Side-chain changes in a minibinder against a hemerythrin-like protein

A phenylalanine on one helix marks this site on a hemerythrin-like domain-containing protein from Geobacteraceae. Around it lie a tyrosine, a histidine, aliphatic side chains and several carboxylates. The structures and binding effects described here may be plausible, but all are computed and none is measured.

Target sequence: MSIEWNDTFIVGIDELDQQHRSIVEHFTTFSQAVQDGSGKEILAEMAAFLADYAQLHFVTEERYMQMYDYPRIEEQRREHEDFTRDARELRNRIDEEGASRELAVALTGKMVRWVIQHIRNHDRAMAIYVKERMAASK

Starting binder, 69 residues: SEEERRELIRAVRREIRRLRNPPPDETPAARIEREFLIRLGRRILKEVREEGPRPLAARKLLGILRKFR

Predicted starting complex, target first:
């Protein structure tokens, strides 16, 4: 299962669009590696990277939300915390049980749901608000 | 084949060397990507040396290393 980047993911803030594109492209790469039967250690490294990159992305989003006083920032933070917790739990399972196809499928599923829901529903709404504030402050 | 295996090892090592030389204005996002790609390259080398290649998967992963510059 894979997602291809397309214009429906664009929210209109360049830094976020670049990071969103990178996330989608990395997820596609991970899905291909799972389908091709890559070794457990490679899957473990890719899983760790996706968690680290998502964390960086959340910091970036929260900076924009704070800078422009986005009213639903706590809702976004809660979603970011939920994802971070899920990613940590998966990494812990990988460390305890070793990487496996079952864990790779579980991680892929979480990332698909996260990418679609977060970008389309939460980041888009936030970007609309932020862009209006950016235009007003000129 | 053994020749294909040796060529793959050389190509991966070349990309790891390139990745260890980041540009001076590297962003934090780019650094995370670069560090991951170095670790990925090391894992590819380990698998190719120890377990024999899955040439299609290893070539696709090498392509990933080459895309992220």

The binder's second helix lies across that phenylalanine, target F49, while its third helix reaches target T29, D36 and I42. Each variant makes its substitutions in the incumbent, the best binder so far, and is compared with it.

1. With E to W at position 33 and L to V at position 61, predicted engagement of the target wanes sharply. In the incumbent, binder E33 hydrogen-bonds to target H26, and binder L61 rests against target I42. Tryptophan cannot accept that bond and valine has less reach, but the variant has no reliable pose to show which matters.

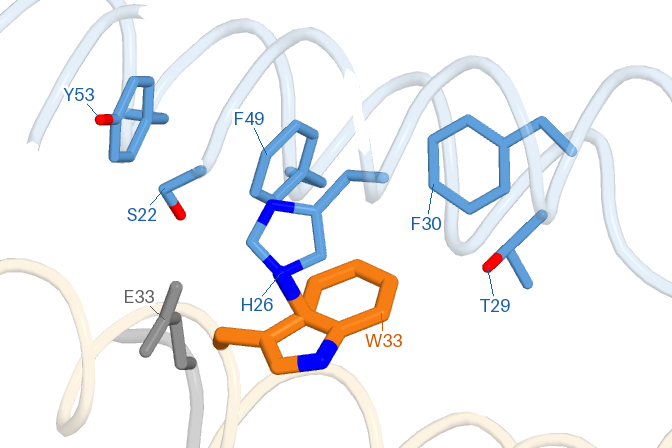
E to W at position 33 near target H26 and F49, with the old side chain gray, the new one orange and target residues blue. These views use one predicted model apiece and draw its polar contacts as dashes; the text goes by what most predictions agree on, which may be fewer bonds.

2. Once F to K at position 36 is made, the modelled interaction is severely undermined. Binder F36 lies against target E45, M46 and F49, and the lysine variant finds no dependable placement. A charge probably suits this largely nonpolar patch poorly, even with E45 nearby.

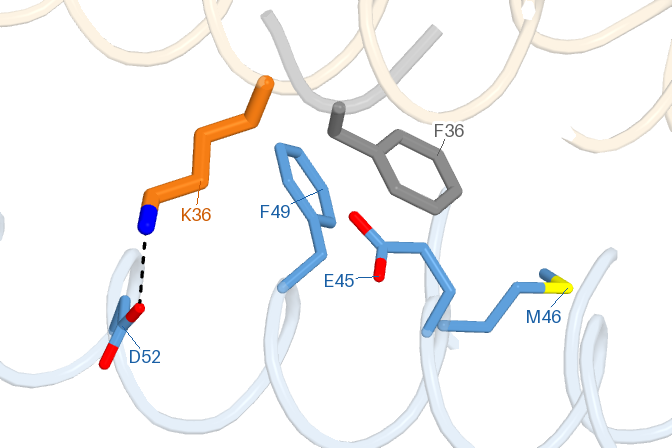
F to K at position 36, with target E45, M46, F49 and D52.

3. Assessing E to L at position 33 suggests poorer binding. The variant's pose is uncertain. Leucine is close to glutamate in size but cannot hydrogen-bond to target H26, which implies that nonpolar contact alone is insufficient here.

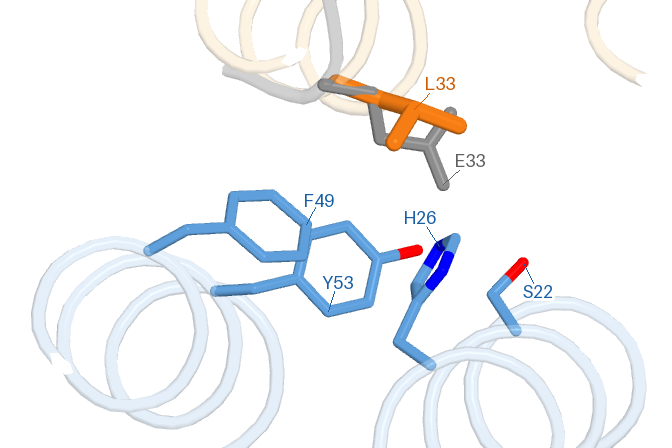
E to L at position 33, with target S22, H26, F49 and Y53.

4. With E to W at position 33 and F to I at position 36, computed engagement falls steeply. The pair removes both the carboxylate that meets target H26 and the ring that meets target F49. No convincing pose emerges, and the two effects cannot be separated.

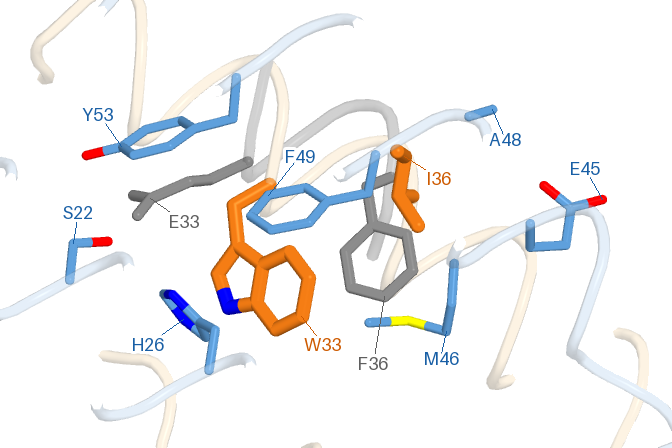
E to W at position 33 and F to I at position 36, with target H26, M46 and F49.

5. After L to E at position 40, the interaction is predicted to be far weaker. Binder L40 touches target I42, whereas the variant cannot be placed with confidence. Glutamate would bring a negative charge to a greasy contact flanked by target E41 and E45, a likely mismatch.

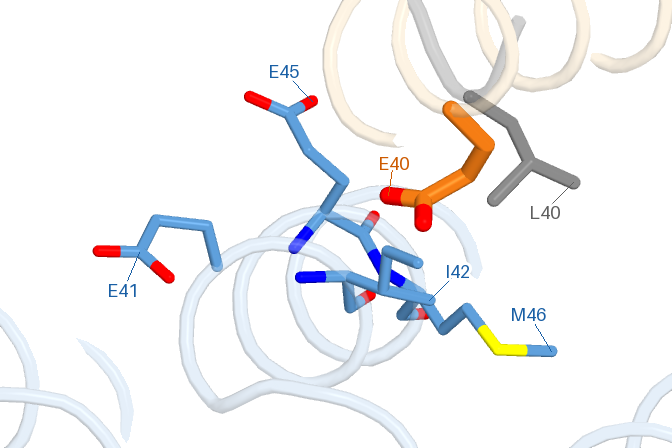
L to E at position 40, laid onto the earlier design's pose beside target E41, I42, E45 and M46.

6. Modelling F to W at position 36 with K to M at position 60 suggests poorer binding. Methionine forfeits the salt bridge from binder K60 to target D36, and tryptophan may be too bulky beside target M46 and F49. Without a trustworthy pose, either could be responsible.

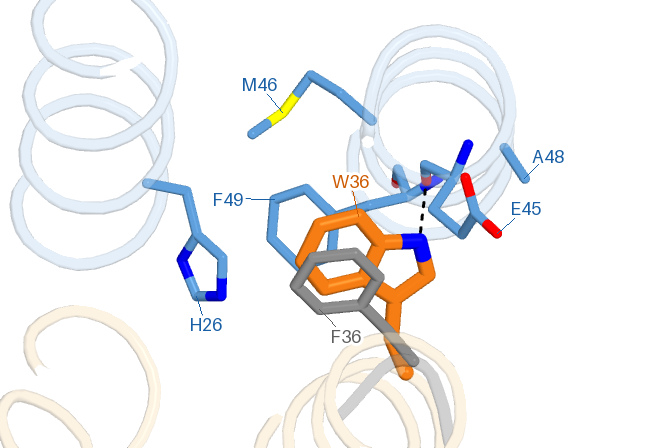
F to W at position 36, with target H26, E45, M46 and F49.

7. With F to M at position 36, predicted engagement persists about unchanged, and the incumbent stays. Methionine keeps the contact with target F49 but gives up E45 and M46. Binder L40 now reaches target M46, and binder R43 and K46 form salt bridges with target E41, which may compensate.

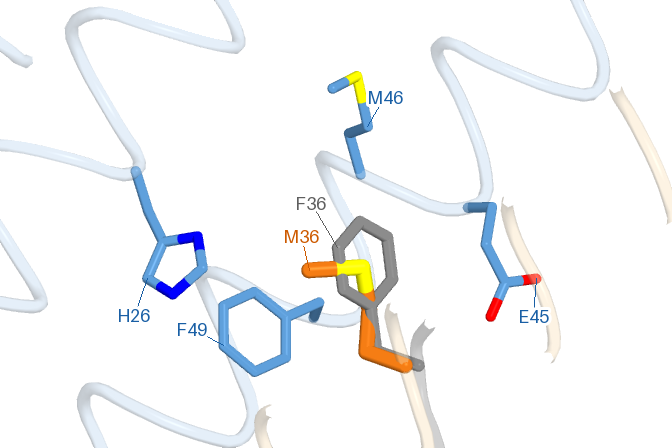
F to M at position 36, with target H26, E45, M46 and F49.

8. Once I to D at position 32 and L to P at position 61 are made, the computed interaction is greatly weakened, leaving no credible pose. Binder I32 sits against target F49, D52, Y53 and L56, so aspartate would face both nonpolar groups and a like charge. Proline could also distort the third helix where it meets target I42. Either is a plausible cause.

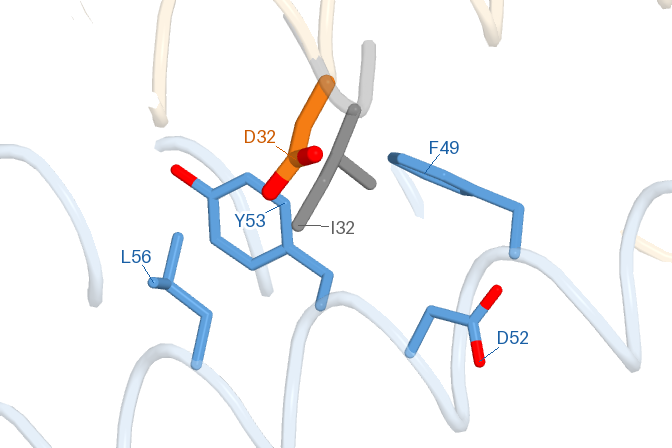
I to D at position 32, laid onto the earlier design's pose beside target F49, D52, Y53 and L56.

9. Evaluating F to L at position 36 points to poorer binding. The variant has no settled pose against target E45, M46 and F49. Since methionine is tolerated, nonpolar character is apparently not enough: branched leucine may fit where a flat ring or flexible chain does only with difficulty.

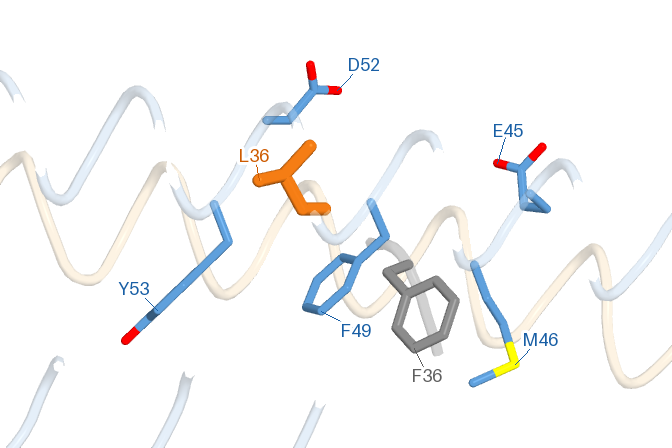
F to L at position 36, with target E45, M46 and F49.

10. With P to A at position 28 and I to T at position 32, predicted engagement intensifies, and both substitutions enter the incumbent. Position 28 only grazes target L56 before and after, while the smaller threonine keeps target F49 and L56 but releases D52 and Y53. Binder R43 gains a salt bridge to target E41 and contact with I42, and binder E47 no longer crowds the like charge of E41. The helix may seat better, though neither substitution can be credited alone.

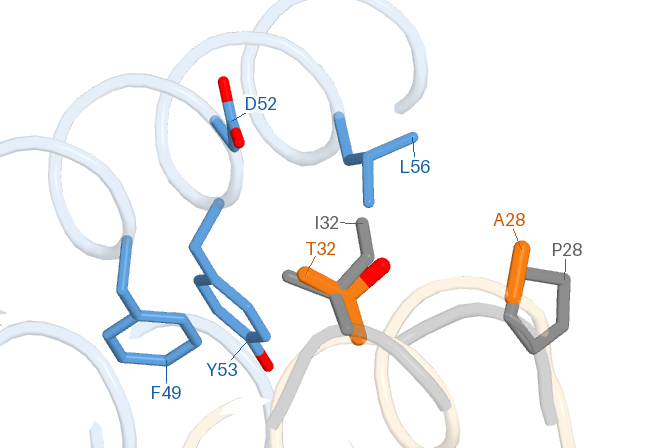
I to T at position 32 and P to A at position 28, with target F49, D52, Y53 and L56.

11. Once R to K at position 39 and E to M at position 47 are made, the modelled interaction is undermined. Lysine still touches target E45 but loses arginine's salt bridge, and methionine only brushes target I42, where glutamate lay against it. Binder F68 also leaves target E25 and H26. The lost charge pair is a reasonable suspect, but is not isolated.

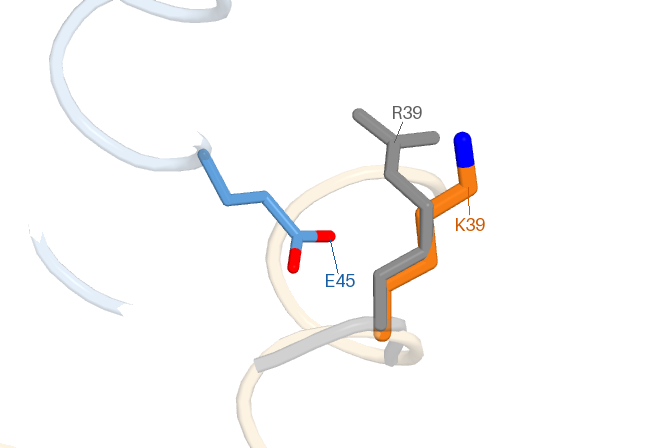
R to K at position 39, with target E45.

12. Assessing A to R at position 30 suggests better binding, and this variant becomes the incumbent. Neither residue makes lasting contact with the target. Elsewhere, binder T32 loses target L56, binder R43 loses target I42, and binder F68 loses target E25, so the contacts do not explain the gain.

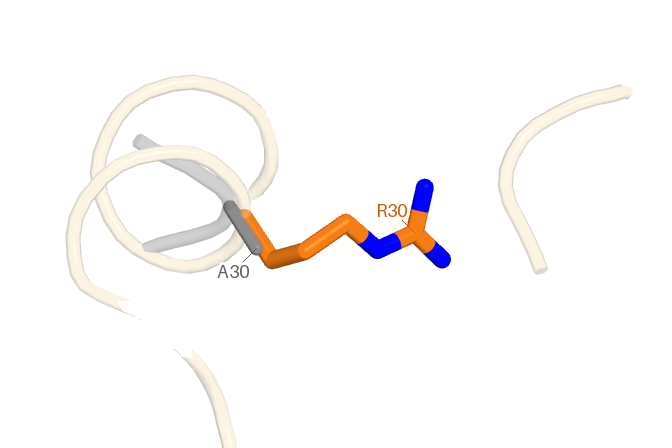
A to R at position 30, with no target residue close enough to draw.

13. With T to I at position 32 and E to K at position 47, computed engagement drops sharply. Isoleucine adds target D52 and L56 to threonine's contacts with F49 and Y53, while lysine leaves target I42 and scarcely meets E41. Salt bridges vanish from binder R43 and K46 to target E41, and from binder K60 to target D36. Extra contact at one end apparently cannot offset these losses, whichever substitution causes them.

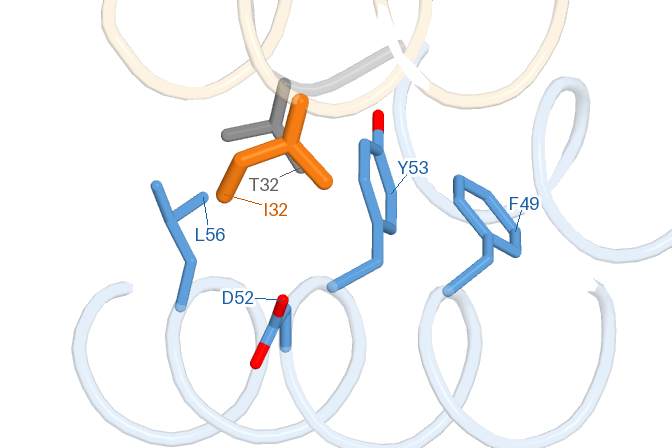
T to I at position 32, with target F49, D52, Y53 and L56.

14. After R to L at position 43 and K to N at position 60, the predicted interaction is strengthened, and both are carried forward. Leucine trades arginine's salt bridges with target E41 and E45 for close contact with E41, I42 and E45. Asparagine replaces the salt bridge to target D36 with a hydrogen bond, and binder I64 gains target E25. Covering I42 may be worth more than exposed charge pairs, although the credit cannot be divided.

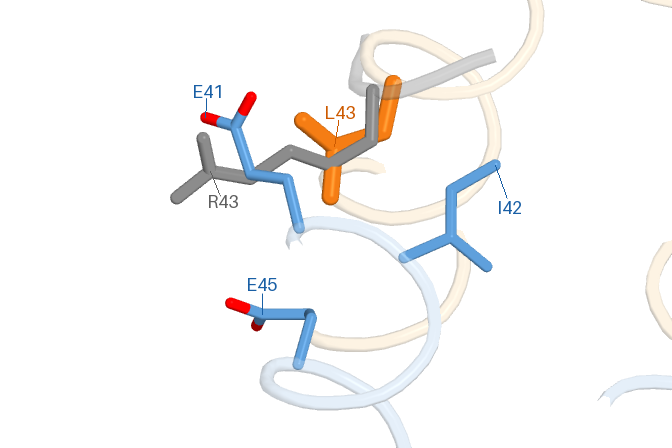
R to L at position 43, with target E41, I42 and E45.

15. Modelling T to R at position 32 suggests essentially unchanged binding, so threonine stays. Threonine rests on target F49 and L56, whereas arginine only skims these and D52, forming no salt bridge. Close packing here seems dispensable in this incumbent.

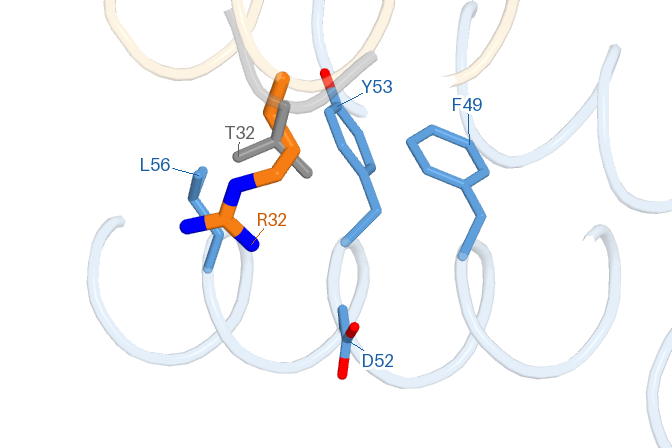
T to R at position 32, with target F49, D52, Y53 and L56.

16. With T to R at position 32 and I to A at position 64, predicted engagement holds about level, and neither is kept. Arginine retains target L56 but not F49, and alanine retains target T29 but loses E25 and H26. Binder E33 gains a hydrogen bond and contact with target Y53, perhaps making up the difference.

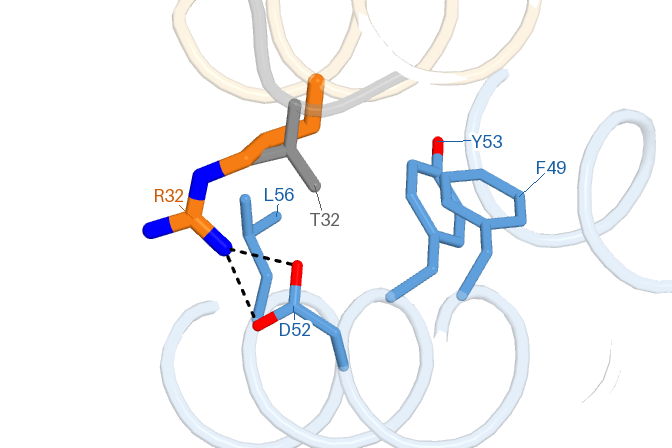
T to R at position 32, shown near target F49, D52, Y53 and L56.

17. Once T to R at position 32 and L to A at position 56 are made, the computed interaction is roughly preserved, and the incumbent stands. Arginine again exchanges threonine's packing for glancing contact with target F49, D52 and L56. Binder position 56 has no steady target contact as either residue, consistent with its having little effect.

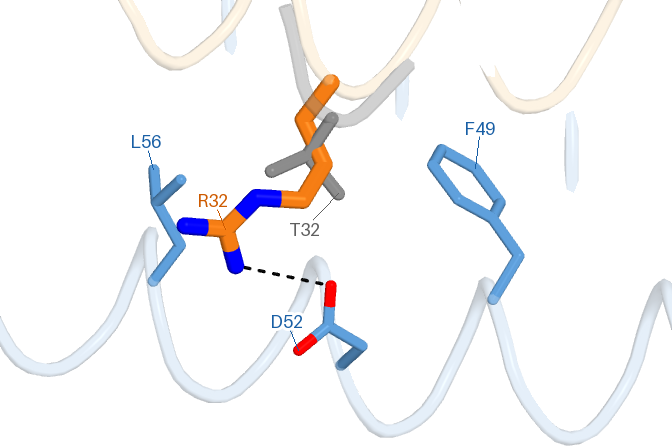
T to R at position 32, beside target F49, D52 and L56.

18. Evaluating A to V at position 29 with E to D at position 33 suggests much poorer binding. Alanine sits against target Y53, while valine barely reaches Y53 and Q19. Aspartate keeps the hydrogen bond to target H26 but loses glutamate's bond to S22 and its packing on H26 and F49. Binder F36 and I64 also lose target H26, and I64 loses E25. Added bulk, shorter reach or both may unseat the helix.

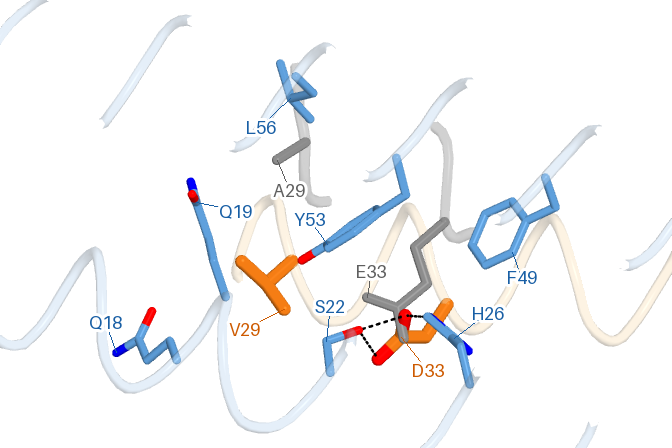
E to D at position 33 and A to V at position 29, with target Q19, S22, H26, F49 and Y53.

The best design overall is variant 14, which carries binder A28, R30, T32, L43 and N60. It has a confidently modelled interface and is predicted to bind far better than the start.

Final binder: SEEERRELIRAVRREIRRLRNPPPDETAARRTEREFLIRLGRLILKEVREEGPRPLAARNLLGILRKFR

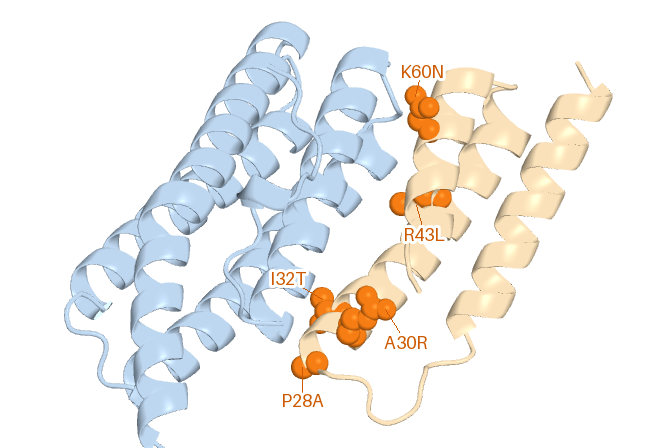
The final complex, with the target pale blue, the binder pale orange and side chains that differ from the start as orange spheres.

The predictions favor a binder that covers target F49, M46 and I42 with nonpolar side chains and hydrogen-bonds to target H26. The clearest preferences are glutamate at binder position 33, reaching target S22 and H26, and phenylalanine at 36, where methionine is tolerated. Leucines at binder positions 40, 43 and 61 cover target I42 and M46, and alanine at 29 fits against target Y53. Around the rim, the favored design pairs binder R39 with target E45, binder K46 with target E41, and binder N60 with target D36, while binder E47 hydrogen-bonds to the backbone of target G39. Position 32 takes threonine or arginine, and binder R30 helps for reasons the contacts leave open.

The predictions argue against leucine at binder position 33, lysine or leucine at 36, and glutamate at 40. Tryptophan or aspartate at 33, valine at 29, aspartate at 32, proline at 61 and replacements of R39 or E47 also warrant caution, though each is tested only alongside another substitution.